Antibody Fv designs against a NEDD8 family protein

The target was a NEDD8 family protein from Opisthokonta.

Target sequence: MQIKVKTLTGRDMPLDVEPQDKIIRIKEMMEEKEGISPAQQRLIFNGSQLNDDQTVQEAGIQAGASLHLVLTLRGGN

Starting Fv, with the heavy chain (HC) and light chain (LC) each numbered sequentially: VH: QVQLQQSGAELARPGASVKLSCKASGYTFTDGTMQWLKQRPGQGLEWIGAIYPDPGYTKFTQKFKDKATLTADKSSTTAYMQLSSLASEDSAVYYCARLGYYPSLGYYWGQGTTLTVSS VL: QAVVTQESALTTSPGETVTLTCRSSTGAVTTSNYPNWVQEKPDHLFTGLIGGTSNRYPGVPARFSGSLIGDKAALIITGAQTEDEAIYFCALFYNDVMVFGGGTKLTVL

The two are predicted to dock like this:
């Protein structure tokens, strides 16, 4: 299913995900596109930060969903 | 040049609310968090909370969770903090400060707004 | 809540190297705490110096550096100058909540 991740520059990045995919997988896909390590990423959906070990289904993410990518100031180099 | 221009001094009565503003210029408003801090005379800094200007996500120190409300207006590049149910311990200087998402984006502070709550 | 502890005051002389430290009540300071250093000069003038342990913010003089030393974050001023007389705050993140230390008053004589 296709979702959108809105980046810090305001661009919408389409991603293809499956209901069983974990949120960390979305962060890995964004690393491939934007060069930002998953440890620095925070994904916001419906006003809440998503946990890396949730699945897409557990987070309630459905086709056409919009996520926001922001950066955490803690973690990674 | 990055500037954070805070609103002028405020005088309020106990029980009232006040809304402080922080006008940002000289950088892309969505490239960092806008933070708010409290400093009482002779005391250190207390971090109140921060807002991501897009999508408006907020985080607070627990003490301020029910005291402060943070908003941001991207079109005017202005951040706001509303303080509710004012009491004498809310008298302080309040700072806005923008922490960029990367070190190259900087960490810039406003000039402070003095709030006096008097009975 | 975590407590961030700094030296209350330090005295140095022009040309000397001085190290300010920043300790966490929860254990060793790591890069995950994203240590920040902020300078307060008279008239409540605040300037960000160092973010993410060791990264100088734009326009910060090269004499300011940051690192982890043992269990602490450190701000190192190599060749202190009289204009470096100020209060220096350390701030550490804990789960995206930022906690400031009490500040170190640096005197340059």
């Amino acid at each position: 299913m296709q979702i959108k991740v809105k980046t810090l520059t305001g661009r919408d990045m389409p991603l293809d995900v499956e209901p069983q995919d974990k949120i960390i997988r979305i962060k890995e896909m964004m690393e491939e596109k934007e060069g930002i390590s998953p440890a620095q990423q925070r994904l916001i959906f419906n006003g809440s930060q998503l946990n890396d070990d949730q699945t897409v289904q557990e987070a309630g993410i459905q086709a056409g969903a919009s996520l926001h990518l922001v950066l955490t100031l803690r973690g990674g180099n | 040049q990055v500037q954070l221009q805070q609103s002028g001094a405020e005088l309020a009565r106990p029980g009232a609310s006040v809304k402080l503003s922080c006008k940002a210029s000289g950088y892309t408003f969505t490239d960092g968090t806008m933070q708010w801090l409290k400093q009482r005379p002779g005391q250190g800094l207390e971090w109140i909370g921060a807002i991501y200007p897009d999508p408006g996500y907020t985080k607070f120190t627990q003490k301020f969770k029910d005291k402060a409300t943070l908003t941001a207006d991207k079109s005017s590049t202005t951040a706001y903090m509303q303080l509710s149910s004012l009491a004498s311990e809310d008298s302080a200087v309040y700072y806005c400060a923008r922490l960029g998402y990367y070190p190259s984006l900087g960490y810039y502070w406003g000039q402070g707004t003095t709030l006096t709550v008097s009975s | 809540q975590a407590v961030v502890t700094q030296e209350s005051a330090l005295t140095t002389s022009p040309g000397e190297t001085v190290t300010l430290t920043c300790r966490s009540s929860t254990g060793a300071v790591t890069t995950s705490n994203y240590p920040n250093w902020v300078q307060e000069k008279p008239d409540h003038l605040f300037t960000g110096l160092i973010g993410g342990t060791s990264n100088r913010y734009p326009g910060v003089p090269a004499r300011f550096s940051g690192s982890l030393i043992g269990d602490k974050a450190a701000l190192i001023i190599t060749g202190a100058q009289t204009e470096d007389e100020a209060i220096y705050f350390c701030a550490l993140f804990y789960n995206d909540v930022m906690v400031f230390g009490g500040g170190t008053k640096l005197t340059v004589l």

However plausible they seem, the structures and binding effects described here were computed, not measured.

The first candidate carried HC Y52→F in CDR-H2. The starting design, which served as the running best, had no reliable pose, so the tyrosine's partners were unknown. Against the running best, predicted binding was weaker. The swap removed only a hydroxyl, but the candidate could not be placed with confidence either, leaving the cause open.

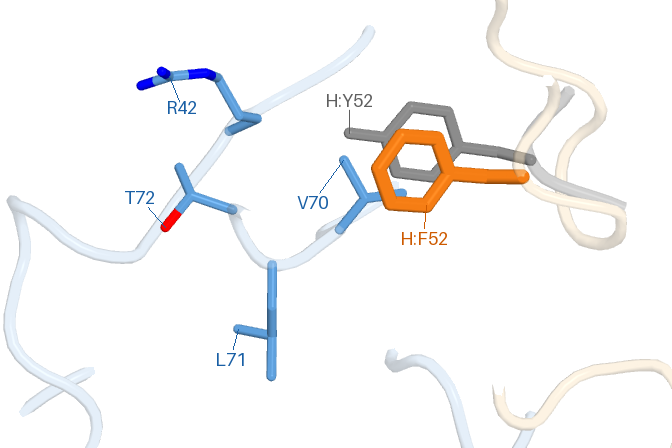
HC Y52→F near target R42, V70, L71 and T72, with the old side chain gray, the new one orange and target residues blue. Only one of the repeated predictions is pictured each time, with dashes for its possible hydrogen bonds; the discussion ignores those that don't recur across predictions.

The next candidate paired HC Y57→R in CDR-H2 with HC L99→F in CDR-H3, neither original residue having known contacts. As far as binding the target went, the pair was predicted to be detrimental. It put a positive charge in one loop and a ring in the other, and no dependable pose showed which mattered.

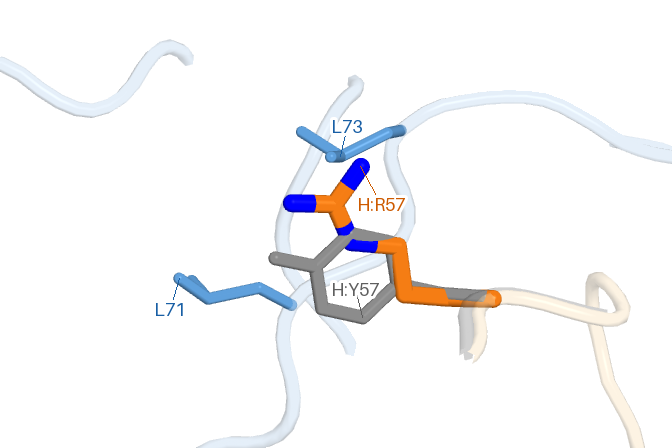
HC Y57→R near target L71 and L73, with the old binder laid onto the new pose.

HC P55→Y in CDR-H2 came with LC N95→Y in CDR-L3, again at positions with no established partners. Once both tyrosines were in the sequence, expected affinity was lower. The added aromatic surface did not settle the binder on the target, and the starting design was retained.

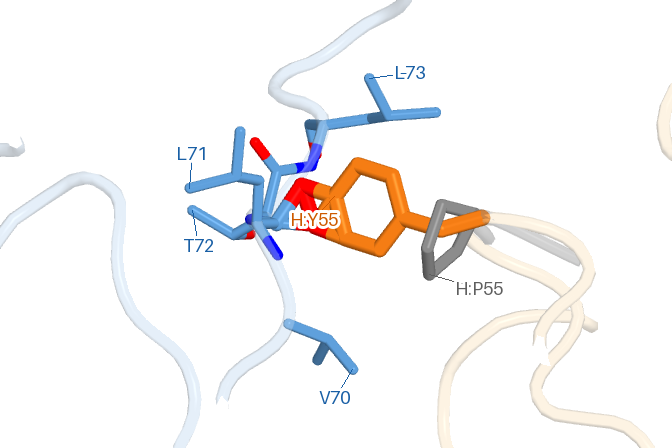
HC P55→Y near target V70, L71, T72 and L73, with the old binder superposed on the new pose.

HC D54→Q removed a negative charge from CDR-H2, while HC Y101→M removed a ring from CDR-H3. What the old residues touched was uncertain. The computed effect on binding was unfavorable, and with the pose still unresolved, neither swap could be singled out.

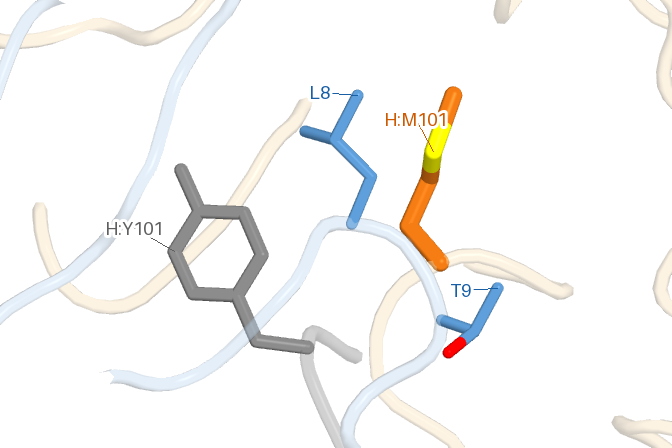
HC Y101→M near target L8 and T9, with the old binder laid onto the new pose.

LC F93→L and LC N95→Y changed two CDR-L3 residues whose contacts were likewise undefined. Compared with the running best, modelled binding was weaker, and no trustworthy pose emerged. LC N95→Y had now appeared in two weaker candidates, but always in company, so its own effect was unknown.

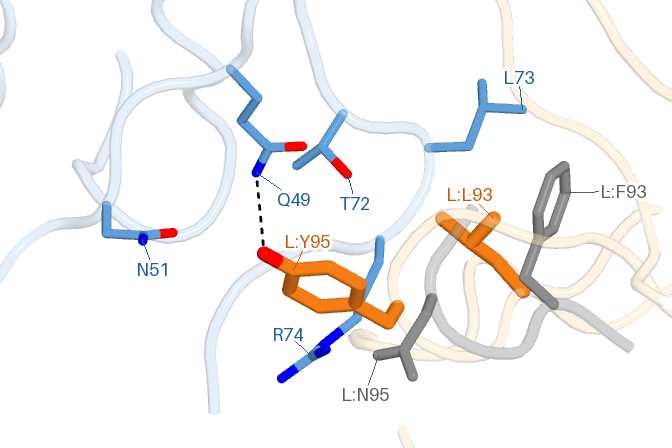
LC F93→L and LC N95→Y with target Q49, N51, T72, L73 and R74.

HC Y52→E and HC Y57→S replaced two CDR-H2 rings, neither with assigned partners, by an acid and a small polar side chain. For binding the target, this was predicted to be detrimental. Losing aromatic surface may have mattered, but the placement was too uncertain to tell.

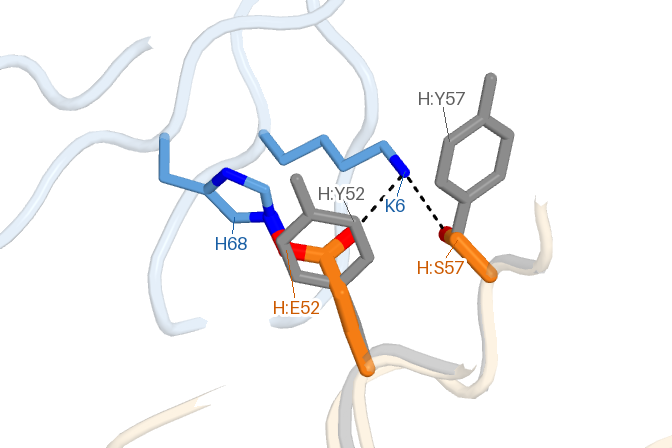
HC Y52→E and HC Y57→S near target K6 and H68, with the old binder superposed on the new pose.

HC Y52→D was tried alone, with the tyrosine's contacts still unknown. With aspartate in place, expected affinity was lower and the pose remained doubtful. Since phenylalanine had also fallen short, the position may have favored both the ring and the hydroxyl of tyrosine.

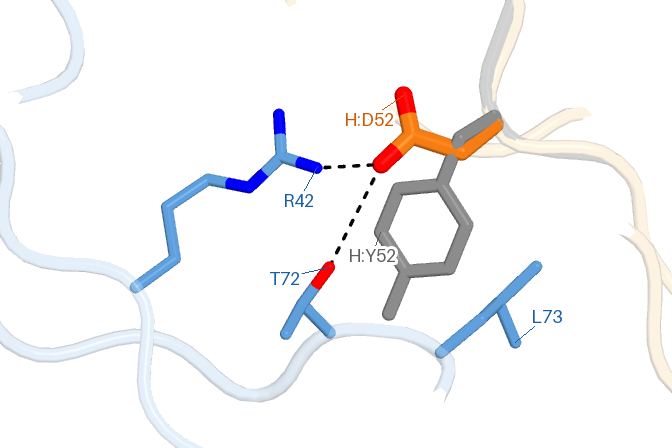
HC Y52→D near target R42, T72 and L73, with the old binder laid onto the new pose.

HC Y57→F in CDR-H2 was combined with HC P103→V in CDR-H3, neither old residue having defined contacts. The predicted effect on binding was favorable, and this candidate became the running best. It had a credible pose, in which HC F57 lay against target I44, S48 and Q49, while HC V103 only grazed target N77. A ring without a hydroxyl plausibly suited the hydrophobic surface at target I44, but removing proline could also have let CDR-H3 rearrange, so the credit could not be divided.

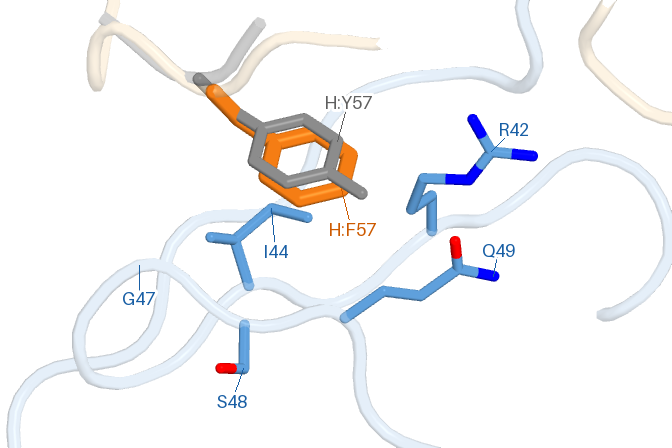
HC Y57→F with target R42, I44, G47, S48 and Q49.

On that background came LC P35→A in CDR-L1 and LC F93→V. The proline had no lasting target contact, whereas the phenylalanine rested on target L73 and R74. Against the running best, predicted binding was stronger, and both swaps were kept. LC V93 touched only target L73. In CDR-H3, HC L99 gained contact with target L73, HC V103 met target G76, and HC Y101 made a backbone hydrogen bond to target R74. HC Y52 lost its hold on target R42 and L73. The smaller side chains may have let the target's C-terminal tail settle closer to CDR-H3.

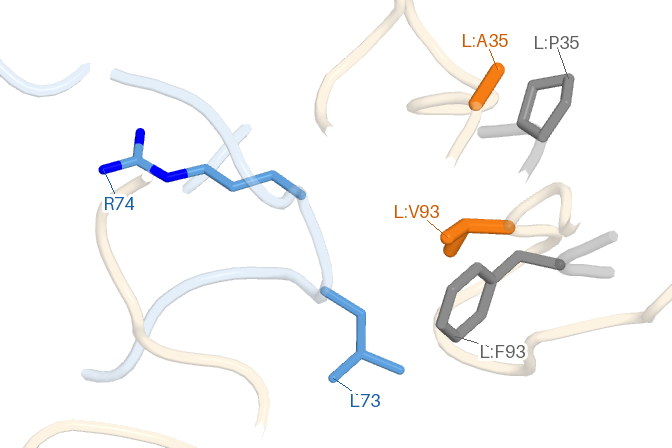
LC F93→V and LC P35→A with target L73 and R74.

HC L99→F was then tried alone, replacing a leucine that leaned on target L73. As far as modelled binding went, it was detrimental, and the leucine stayed. The ring still reached target L73, and HC Y52 regained a hydrogen bond to target R42. However, HC T33, Y101 and V103 lost interactions with target L73, R74 and G76 respectively, and HC K59 approached the similarly charged target R42. The extra bulk probably displaced the tail.

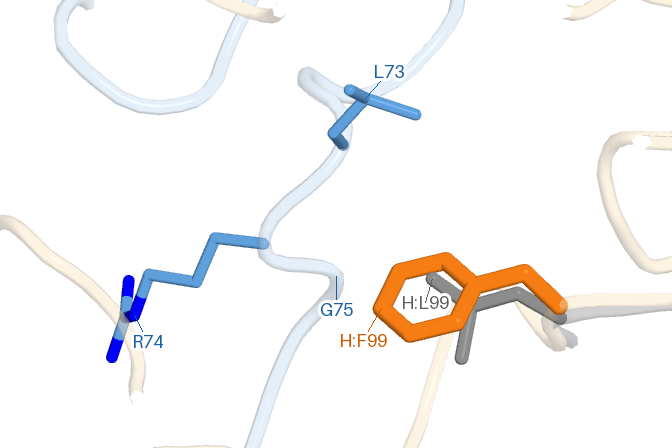
HC L99→F with target L73, R74 and G75.

HC T58→A in CDR-H2 and HC L105→S in CDR-H3 altered two residues that did not consistently touch the target. Once they were in the sequence, expected affinity was much higher, and both were carried forward. Neither new residue made a steady contact. Elsewhere, HC Y52 gained packing on target L71 as HC Y102 lost it, HC L99 shifted from target L73 to G75, and HC K59 drew near target R42. These changes did not explain so large a gain, which may have come indirectly through loop shape.

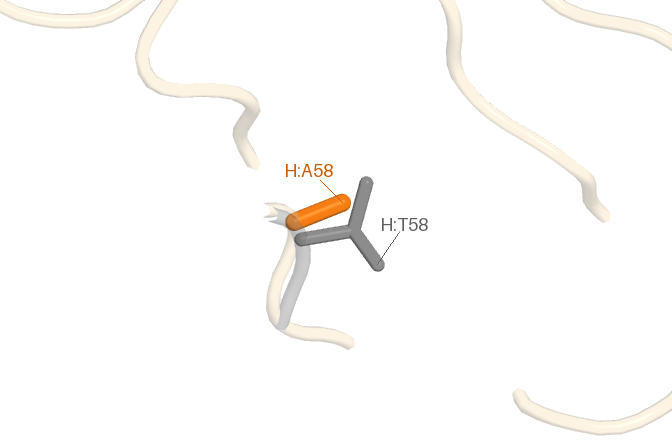
HC T58→A, with no target residue close enough to be drawn.

HC D54→F replaced an aspartate that formed a salt bridge with target K6 and a hydrogen bond with target H68. Its computed effect on binding was strongly unfavorable, and it was dropped. The phenylalanine lay against the same residues but could supply neither polar interaction. New contacts elsewhere, including HC L99 with target R74, did not compensate, suggesting that this site needed a complementary charge more than nonpolar cover.

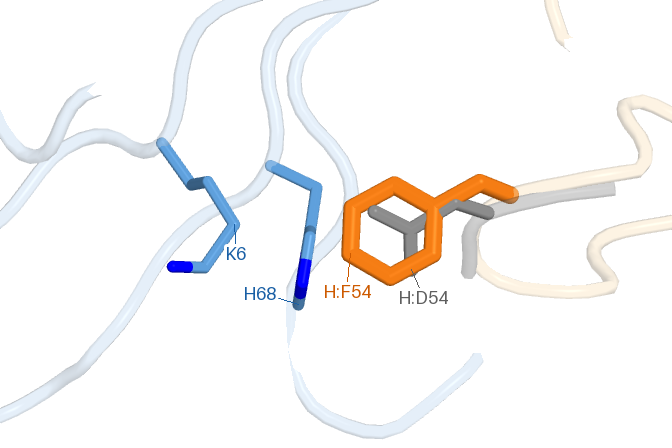
HC D54→F with target K6 and H68.

LC V93→N put an amide where valine had packed against target L73. Relative to the running best, predicted binding was stronger, and the swap was adopted. The asparagine hydrogen-bonded to target T72 and the backbone of target L73, while HC L99 and LC M98 took up packing on that leucine. A backbone hydrogen bond between LC G52 and target G75 was lost. An extended tail exposes its backbone polar groups, and the amide probably helped by pairing with them while its neighbors covered the leucine.

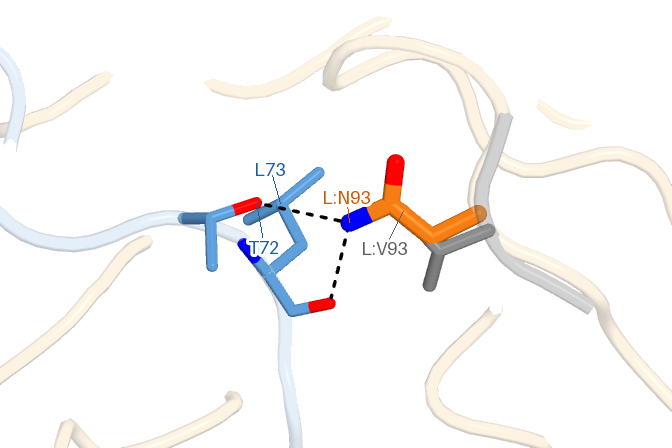
LC V93→N with target T72 and L73.

LC D96→N in CDR-L3 changed an aspartate that lay against target R42, formed a salt bridge with it and hydrogen-bonded to target T72. For binding the target, the swap was predicted to be highly detrimental, and it was not kept. Asparagine preserved the bond to target T72 and added one to the backbone of target L73, but no longer engaged the arginine. HC K59 also lost its hydrogen bond to target Q49. Because aspartate and asparagine are nearly the same size, the missing charge was the likeliest cause.

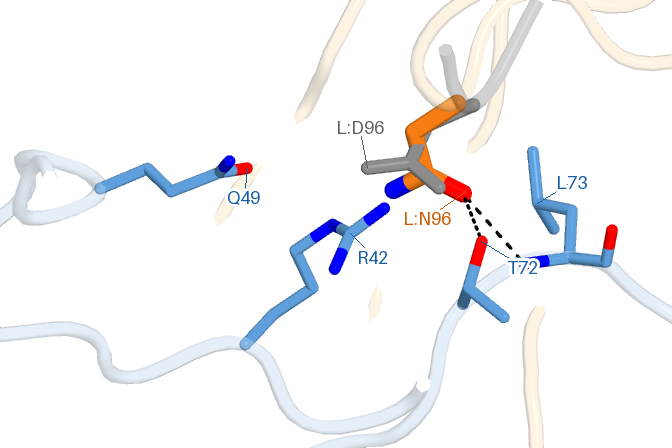
LC D96→N with target R42, Q49, T72 and L73.

The next candidate joined HC Q35→I in CDR-H1 with LC D96→W. The glutamine only brushed target L73, while the aspartate held target R42 and T72. With both swaps in place, expected affinity was much lower, and the running best stood. HC I35 made no steady contact. LC W96 spread across target Q40, Q41, R42, L71 and T72 without the salt bridge, and HC D54 lost its hydrogen bond to target H68. Broad packing apparently could not replace the charge pair, although the HC swap may have contributed.

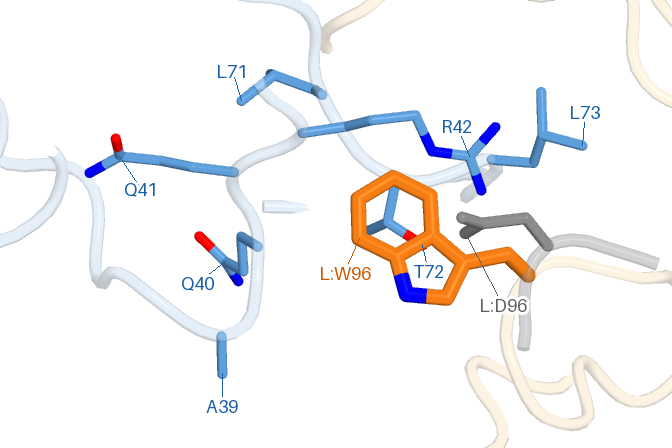
LC D96→W with target A39, Q40, Q41, R42, L71, T72 and L73.

HC F57→Y was paired with LC Y57→D in CDR-L2. The HC phenylalanine covered target I44, G47, S48 and Q49, and the LC tyrosine rested on target G75. The computed effect on binding was strongly unfavorable, so neither swap was retained. The restored HC tyrosine no longer reached target S48, and the LC aspartate had no stable partner. Either a hydroxyl near the hydrophobic patch or the loss of a ring against the tail could have been responsible.

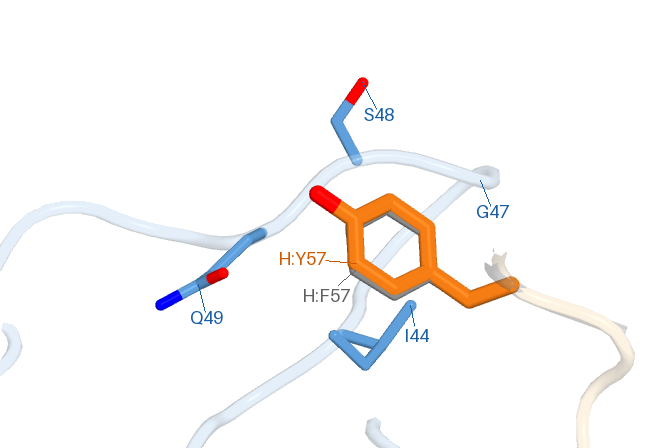
HC F57→Y with target I44, G47, S48 and Q49.

HC Y52→V came with LC D96→S. The tyrosine lay on target V70 and L71 and hydrogen-bonded to the latter's backbone, while the aspartate engaged target R42 and T72. Against the running best, predicted binding was far weaker, and the candidate was set aside. It could no longer be placed reliably, so there were no new contacts to interpret. Shortening both side chains probably removed an anchor from each chain.

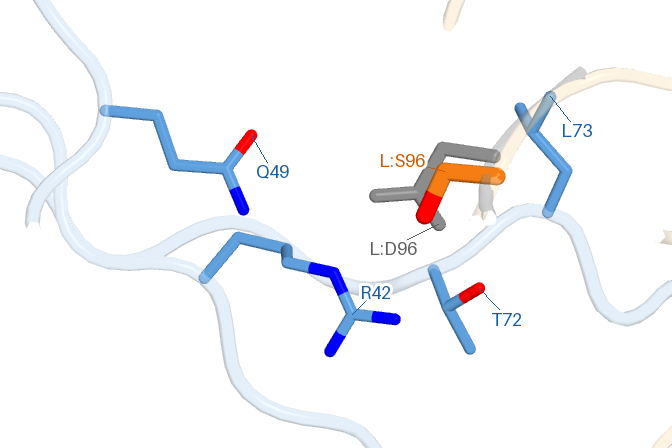
LC D96→S near target R42, Q49, T72 and L73, with the candidate laid onto the earlier design's pose.

The best design overall was the candidate that introduced LC V93→N. It differed from the start by HC Y57→F, T58→A, P103→V and L105→S, and by LC P35→A and F93→N, the last by way of valine. It had a confidently modelled interface and was predicted to bind far better than the starting design.

Final sequence: VH: QVQLQQSGAELARPGASVKLSCKASGYTFTDGTMQWLKQRPGQGLEWIGAIYPDPGFAKFTQKFKDKATLTADKSSTTAYMQLSSLASEDSAVYYCARLGYYVSSGYYWGQGTTLTVSS VL: QAVVTQESALTTSPGETVTLTCRSSTGAVTTSNYANWVQEKPDHLFTGLIGGTSNRYPGVPARFSGSLIGDKAALIITGAQTEDEAIYFCALNYNDVMVFGGGTKLTVL

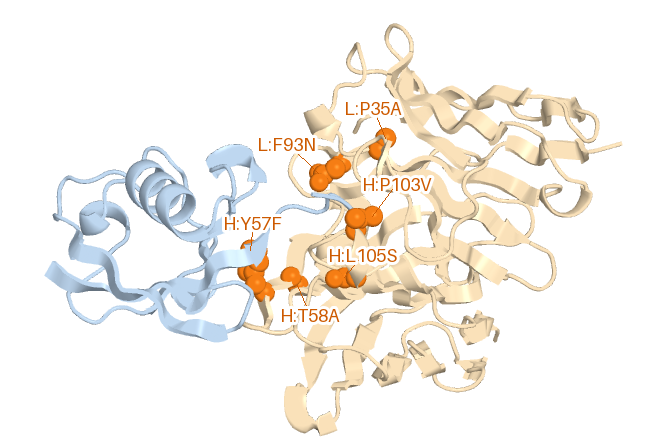
The whole final complex, with the target pale blue, the binder pale orange and side chains that differ from the start as orange spheres.

Taken together, the predictions favored a binder that covered the target's hydrophobic face and met the nearby basic residues with acids. HC P55 and F57 covered target I44, HC Y101 and Y102 lay on target L8, and HC Y52 and Y101 met target V70 and L71. The clearest evidence, from single swaps, supported aspartate at HC 54 opposite target K6 and at LC 96 opposite target R42. Tyrosine at HC 52 outperformed both replacements tried alone, whereas support for phenylalanine at HC 57 came only from paired swaps.

Along the target's tail, the predictions favored hydrogen bonds to the backbone and packing without crowding. Asparagine suited LC 93 and leucine suited HC 99, with HC T33, HC W47 and LC M98 also surrounding target L73. LC N36 and G52 held the backbone of target R74, and LC Y57 covered target G75. Away from direct contact, small residues at HC 58 and 105 were favored as a pair. The predictions argued against neutralizing either aspartate, trading a salt bridge for aromatic packing, or putting a bulky ring at HC 99 beside target L73.